# Nanobody variants against a bacterial DUF1825 domain-containing protein

The target is a bacterial DUF1825 domain-containing protein: MAFFESEIVQEEARSLFSDYQNLMKLGGDYGKFDREGKKMFIGKMESLMERYKVFMKRFELSEDFQAKMTVEQLKTQLGQFGMTPDQMFEQMNLTLDRMKSQLDDS

The starting nanobody, numbered sequentially rather than by an antibody scheme: QWQLVESGGGLVQAGGSLRLSCTASGFTVSNYPMGWYRQTAGNEREWVAFILIGGKLMYADSVKGRFTISRDNAKNTVYLQMNSLKPEDTAVYYCAAIDFLNNYSLHWGQGTPVTVSS

Folding the sequences together gives this model.
Amino acid sequence: MAFFESEIVQEEARSLFSDYQNLMKLGGDYGKFDREGKKMFIGKMESLMERYKVFMKRFELSEDFQAKMTVEQLKTQLGQFGMTPDQMFEQMNLTLDRMKSQLDDS
Amino acid sequence: QWQLVESGGGLVQAGGSLRLSCTASGFTVSNYPMGWYRQTAGNEREWVAFILIGGKLMYADSVKGRFTISRDNAKNTVYLQMNSLKPEDTAVYYCAAIDFLNNYSLHWGQGTPVTVSS
Repeated sequence: MAFFESEIVQEEARSLFSDYQNLMKLGGDYGKFDREGKKMFIGKMESLMERYKVFMKRFELSEDFQAKMTVEQLKTQLGQFGMTPDQMFEQMNLTLDRMKSQLDDS
Repeated sequence: QWQLVESGGGLVQAGGSLRLSCTASGFTVSNYPMGWYRQTAGNEREWVAFILIGGKLMYADSVKGRFTISRDNAKNTVYLQMNSLKPEDTAVYYCAAIDFLNNYSLHWGQGTPVTVSS
């Protein structure tokens, strides 16, 4: 059971990272989306941010080596610009909240 | 089109003070992490201070207690108050904005030179 749990964690980490990269590439085109496309993008980003939060909380202190390495890889990617991963998540949430508010005002 | 214009640099004696300004156009400064980088000749730019969305402040260890970053939303301007300046603070100072959802781009101003004489 433990080795299957490690495989599941690694697959979820790969899926999270792939989805994150794809959505960040699309984010540059957000201004070109129509209203429904903007709603969909925001929803996908919110879902992804929640998946990241749950994953990081669950596995940040894991004694499983592969989970630790996966968490460290994500931290390295998210720790750019002088911010910790927690600060990056907070900044993303604030950005998404603003984007939702702008759609509700239209 | 995003534009950042720095001002306030110059020559100052060690122990002195300067206040840098960064006025933005094309975007609202409170919607993005805003900050300052600096660069000495032959080195990579290093971050100095940031004001985050929501107002949290961050400082590099080398400037804590001496530099204060602030934001005036009505003027769409970010400031860096630099006190107790040292010769090692000599650099070109760049205002920067982080756009997480536009391919992780950093938007830069042209820079304002600061020289601290001993």

Every structure and every effect on binding described here is predicted by a model, not measured.

## Aliphatic side chains in CDR2 and CDR3

Problem 1. What does L52→F do in the binder's CDR2?

Solution. Computed binding goes down. L52 rests against target M83 and Q91, whereas the F52 variant cannot be placed reliably. The ring may be too bulky for this spot. The starting design remains the current lead.

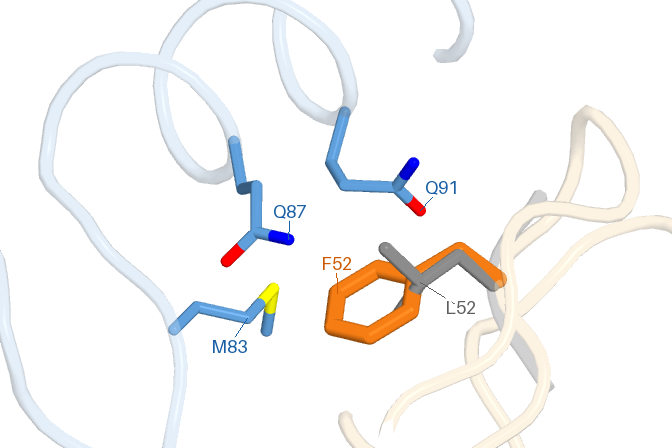
L52→F is overlaid on the earlier pose, with the old side chain in gray, the new in orange, and target M83, Q87 and Q91 in blue. These views use one predicted model apiece and draw its polar contacts as dashes; the text goes by what most predictions agree on, which may be fewer bonds.

Problem 2. How does the neighboring change I53→T fare?

Solution. It is predicted to be deleterious and is dropped. I53 makes a backbone hydrogen bond to target Q91 and lies against Q91 and L94; with T53, the binding mode is uncertain. Threonine keeps the branched shape, but its hydroxyl probably suits that leucine poorly.

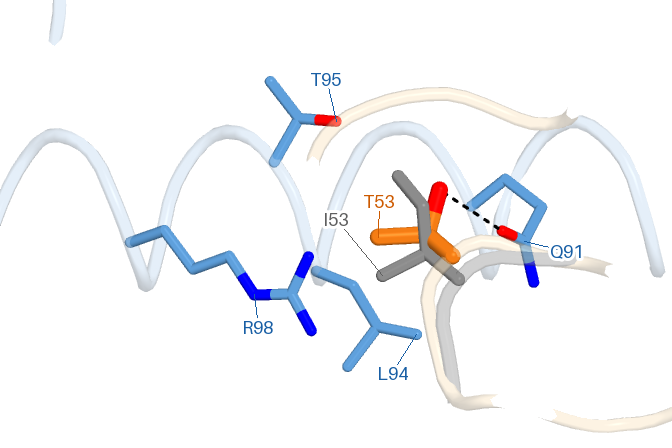
I53→T is shown with target Q91, L94, T95 and R98.

Problem 3. What happens with tryptophan in CDR2, as L52→W?

Solution. The variant is expected to be a weaker binder, so L52 stays. No dependable arrangement replaces leucine's contacts with target M83 and Q91. Both aromatic replacements fall short, which suggests limited room.

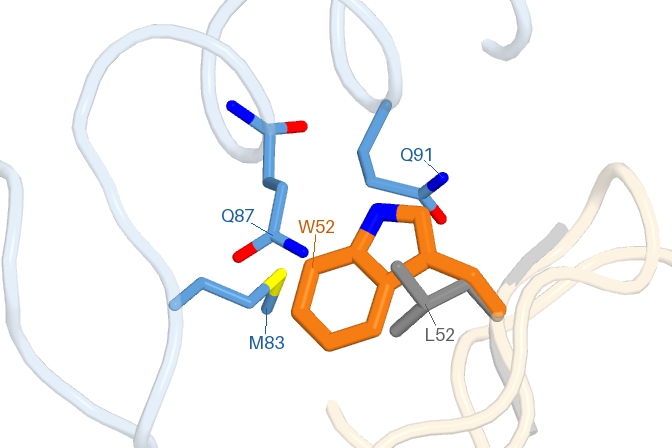
L52→W is laid onto the earlier pose beside target M83, Q87 and Q91.

Problem 4. In the binder's CDR3, what follows from L101→T?

Solution. The design is less likely to bind, by the model, and is set aside. L101 touches target M92 and M99, while T101 leaves the complex poorly defined. A short, polar side chain plausibly covers these greasy methionines less well.

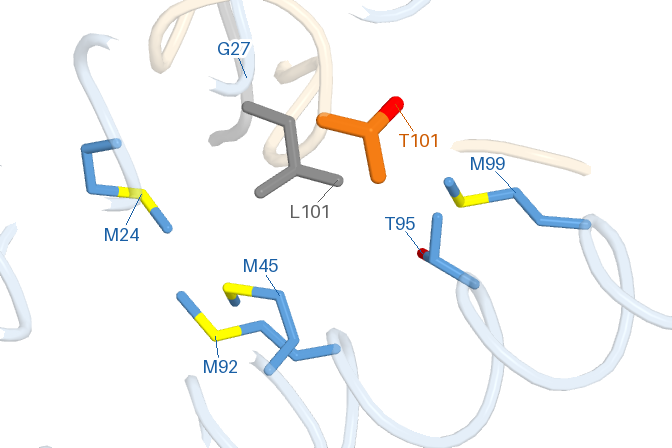
L101→T appears among target M24, M45, M92, T95 and M99.

## CDR1 and the length of CDR2

Problem 5. What is the effect of placing a charge in CDR1 with N31→E?

Solution. Computed binding goes up. N31 simply lies against target R98. E31 keeps that contact and adds a salt bridge to the positively charged arginine, the likely source of the gain. This variant becomes the current lead.

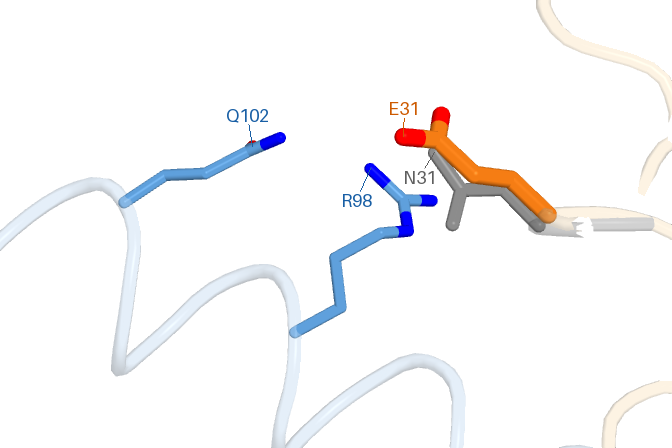
N31→E is shown with target R98 and Q102.

Problem 6. With E31 in place, how does I53→Q in CDR2 compare?

Solution. It is predicted to be strongly deleterious, and I53 is retained. Isoleucine offers a backbone hydrogen bond to target Q91 and packing against Q91 and L94, but the glutamine variant has no trustworthy placement. A flexible, polar amide seems a poor substitute for a compact hydrocarbon.

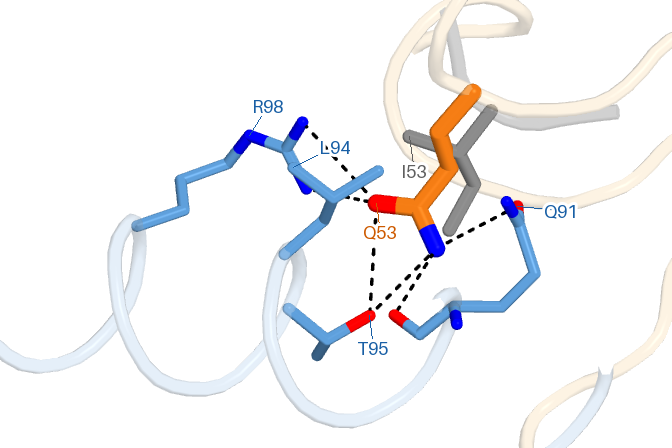
I53→Q is drawn beside target Q91, L94, T95 and R98.

Problem 7. What about a large aromatic at the same position, I53→W?

Solution. Computed binding drops sharply, leaving the current lead unchanged. The model cannot settle on a complex, so nothing can be said to replace the contacts of I53 with target Q91 and L94. Hydrophobicity alone is apparently not enough, and size probably matters too.

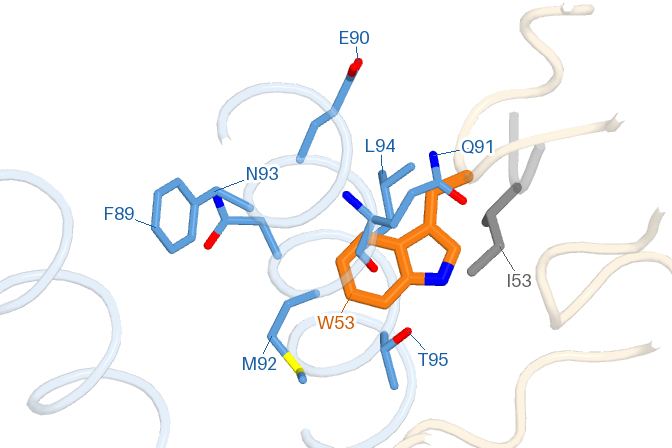
I53→W is superposed on the earlier pose, along target residues F89 to T95.

Problem 8. At the far end of CDR2, what does M58→N do?

Solution. This round gives what is expected to be a stronger binder, and N58 joins the current lead. M58 leans on target M83 and Q87, whereas N58 hydrogen-bonds to Q87 and the backbone of G82. Elsewhere, binder Y37 gains a hydrogen bond to the target's Q80 backbone, and binder K56 a salt bridge with target E90. The shorter, polar side chain may let this edge of the interface sit closer.

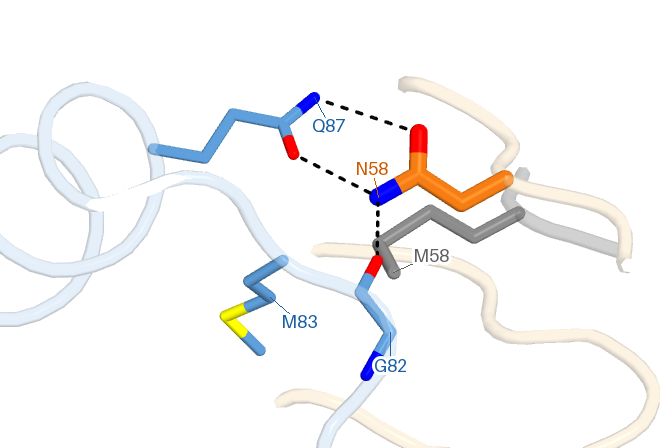
M58→N is shown with target G82, M83 and Q87.

Problem 9. How does E31→A/L52→S, spanning CDR1 and CDR2, turn out?

Solution. By the model, the variant is far less likely to bind, and neither change is kept. In the current lead, E31 pairs with target R98 and L52 touches target M83, Q87 and Q91; the variant cannot be positioned with confidence. Losing the charge and losing the hydrophobic bulk could both matter, and this round cannot separate them.

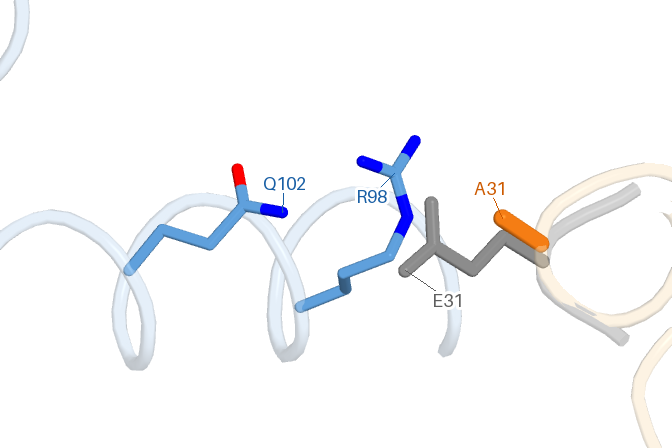
E31→A is pictured with target R98 and Q102.

Problem 10. What comes of N58→A in CDR2?

Solution. Computed binding falls steeply, so N58 stays. Alanine makes no lasting target contact, giving up the hydrogen bonds to target G82 and Q87. Binder Y37 also loses its bond to the target's Q80 backbone, although binder F50 now touches G82. Asparagine's advantage therefore seems to come from hydrogen bonding as well as compactness.

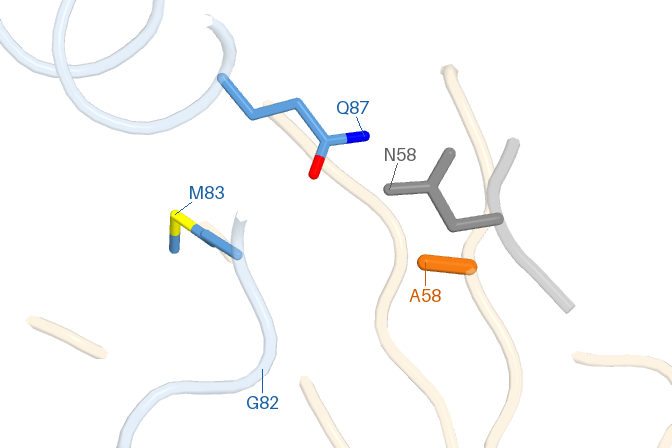
N58→A appears beside target G82, M83 and Q87.

## The CDR3 hydrophobic patch and the CDR2 edge

Problem 11. What happens when two CDR3 aromatics change together, in F100→L/Y104→F?

Solution. The pair is predicted to be beneficial and enters the current lead. L100 keeps the contacts of F100 with target Q91 and M92 but leaves M88. Y104 touches target Y20, M88 and M92, while F104 sits against F81 and M88.

Other binder residues adjust: F50 gains target F81 and L101 gains M92 and T95, while P33 loses Q91 and L52 loses M83. The nonpolar surfaces may mesh better overall, but neither change can be credited alone.

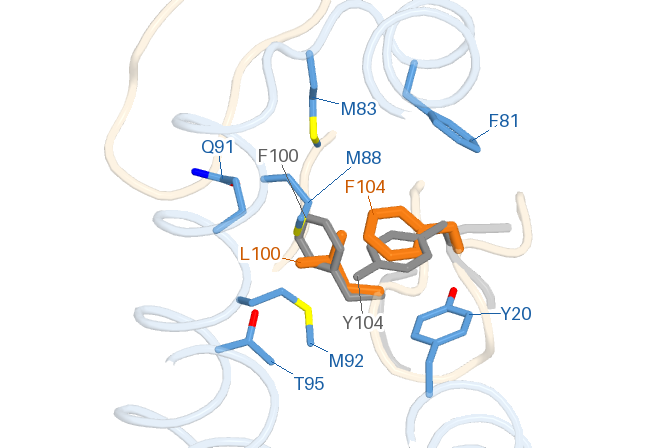
F100→L/Y104→F is shown among target Y20, F81, M88, Q91 and M92.

Problem 12. Back in CDR2, how does N58→T compare?

Solution. It is predicted to be neutral, and the current lead keeps N58. T58 lacks the hydrogen bond to target Q87, but preserves the one to the G82 backbone and nestles against that glycine. Binder L52 also regains target M83. Set beside the alanine result, this suggests that the bond to G82 is the more important one.

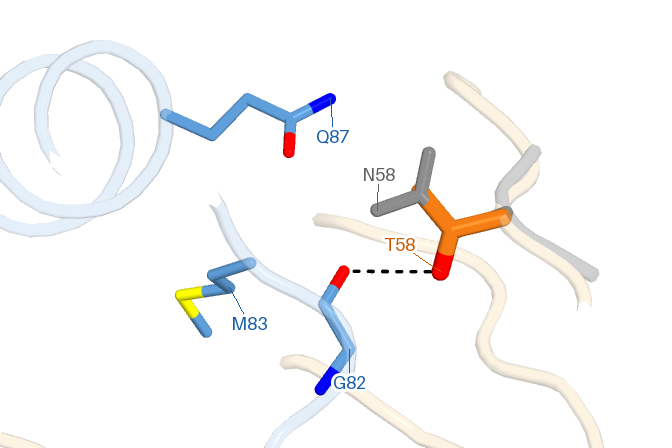
N58→T is drawn with target G82, M83 and Q87.

Problem 13. What does I53→V/L101→I do across CDR2 and CDR3?

Solution. Computed binding stays about level, and the pair is not carried forward. V53 reproduces isoleucine's contacts with target Q91 and L94, backbone hydrogen bond included. L101 touches target F41, M92, T95 and M99; I101 keeps F41 and M99 and adds Y30, while binder F104 picks up M92. Similar aliphatic side chains appear to be tolerated, at least in this combination.

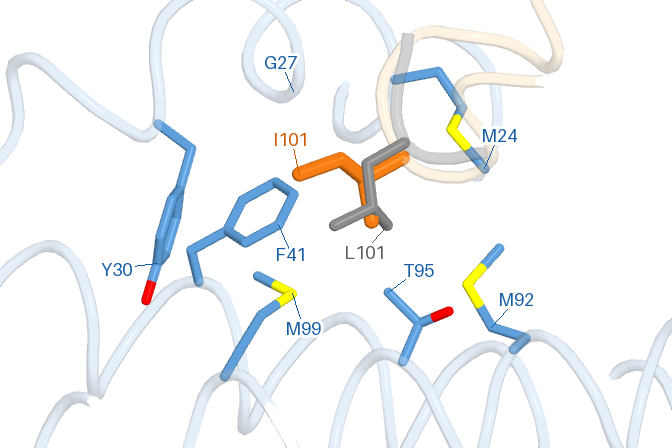
L101→I is shown among target Y30, F41, M92, T95 and M99.

Problem 14. What follows from reversing a CDR2 charge with K56→E?

Solution. The variant is about as likely to bind, by the model, so K56 stays. In the current lead, the lysine only grazes target Q87. E56 hydrogen-bonds to Q87 but brings its negative charge near target E90, and the two effects may cancel.

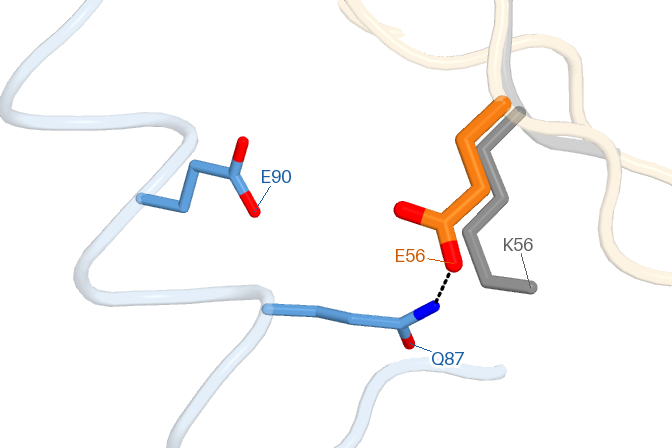
K56→E appears with target Q87 and E90.

## CDR3 positions 103 and 104, with the other loops

Problem 15. How does L52→V/F104→Y, in CDR2 and CDR3, fare?

Solution. The result is expected to be a much weaker binder and is discarded. V52 retains target Q91 but loses Q87, and Y104 retains target M88 but loses F81. Binder N58 also loses its hydrogen bond to Q87. Valine may be too short, and tyrosine's hydroxyl may be awkward in a nonpolar patch, but their shares of the loss are unknown.

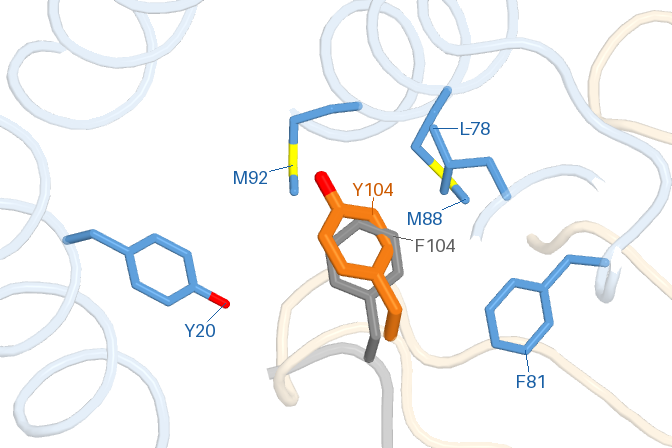
F104→Y is shown with target Y20, L78, F81, M88 and M92.

Problem 16. Within CDR3, what is the effect of N103→M/F104→V?

Solution. Computed binding goes down, and the current lead stands. N103 hydrogen-bonds to target Y20 and touches M24, whereas M103 merely brushes Y20. V104 has no consistent partner in place of target F81 and M88. Target M83 meanwhile trades binder P33 for L52. The missing hydrogen bond, the missing ring or both could be responsible.

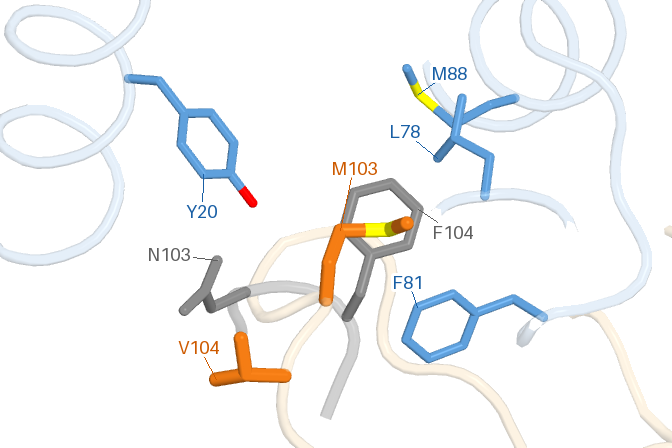
N103→M/F104→V is shown with the old binder overlaid on the new pose, beside target Y20, L78, F81 and M88.

Problem 17. What does E31→K/N103→Q do in CDR1 and CDR3?

Solution. The pair is predicted to be deleterious and is not adopted. K31 still touches target R98 and makes a backbone hydrogen bond to it, but neighboring positive charges replace the salt bridge. Q103 keeps target M24 while losing the hydrogen bond to Y20. Either change could explain the decline, which comes even though binder L52 regains target M83.

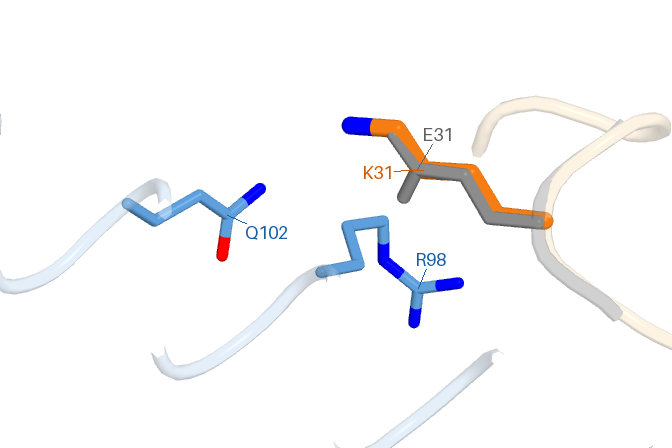
E31→K is drawn beside target R98 and Q102.

## The whole interface

The best design overall comes from round 11 and carries N31→E/M58→N/F100→L/Y104→F. It is expected to be a much stronger binder than the starting nanobody, though confidence in its modelled interface is only moderate.

Its sequence is: QWQLVESGGGLVQAGGSLRLSCTASGFTVSEYPMGWYRQTAGNEREWVAFILIGGKLNYADSVKGRFTISRDNAKNTVYLQMNSLKPEDTAVYYCAAIDLLNNFSLHWGQGTPVTVSS

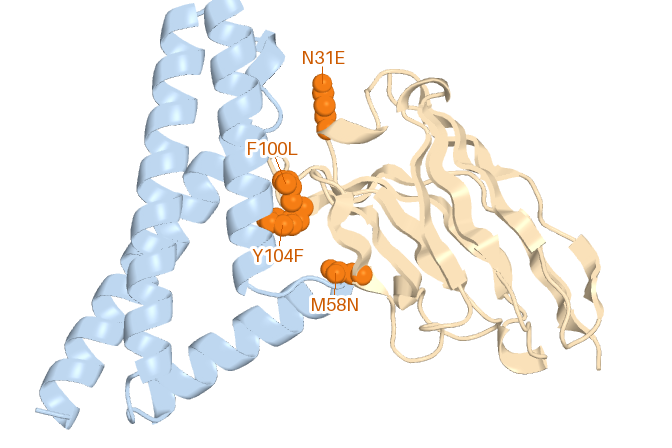
The final complex is shown with the target in pale blue, the binder in pale orange, and side chains that differ from the start as orange spheres.

Against this target, the predictions favor a largely hydrophobic CDR3. Binder L100 meets target Q91 and M92, L101 covers target F41, M92, T95 and M99, and F104 lies on target F81 and M88. Binder F50, I98 and L106 also gather around F81, though they are not varied here. The preference for L100 and F104 rests on paired changes only.

In CDR2, the model favors medium-sized aliphatic side chains facing target Q91 and its neighbors: leucine at 52, and isoleucine or possibly valine at 53. Around this packing, it favors well-matched polar groups. These are glutamate at binder position 31 for target R98, asparagine or threonine at 58 for the target's G82 backbone, and probably asparagine at 103 for target Y20. Binder position 56 accepts either lysine or glutamate.

The predictions argue against aromatic bulk at binder positions 52 and 53, polar side chains at 53 and 101, and alanine at 58. More tentatively, because the evidence comes from pairs, they also disfavor shortening residue 52, placing valine or tyrosine at 104, and setting a positive charge opposite target R98.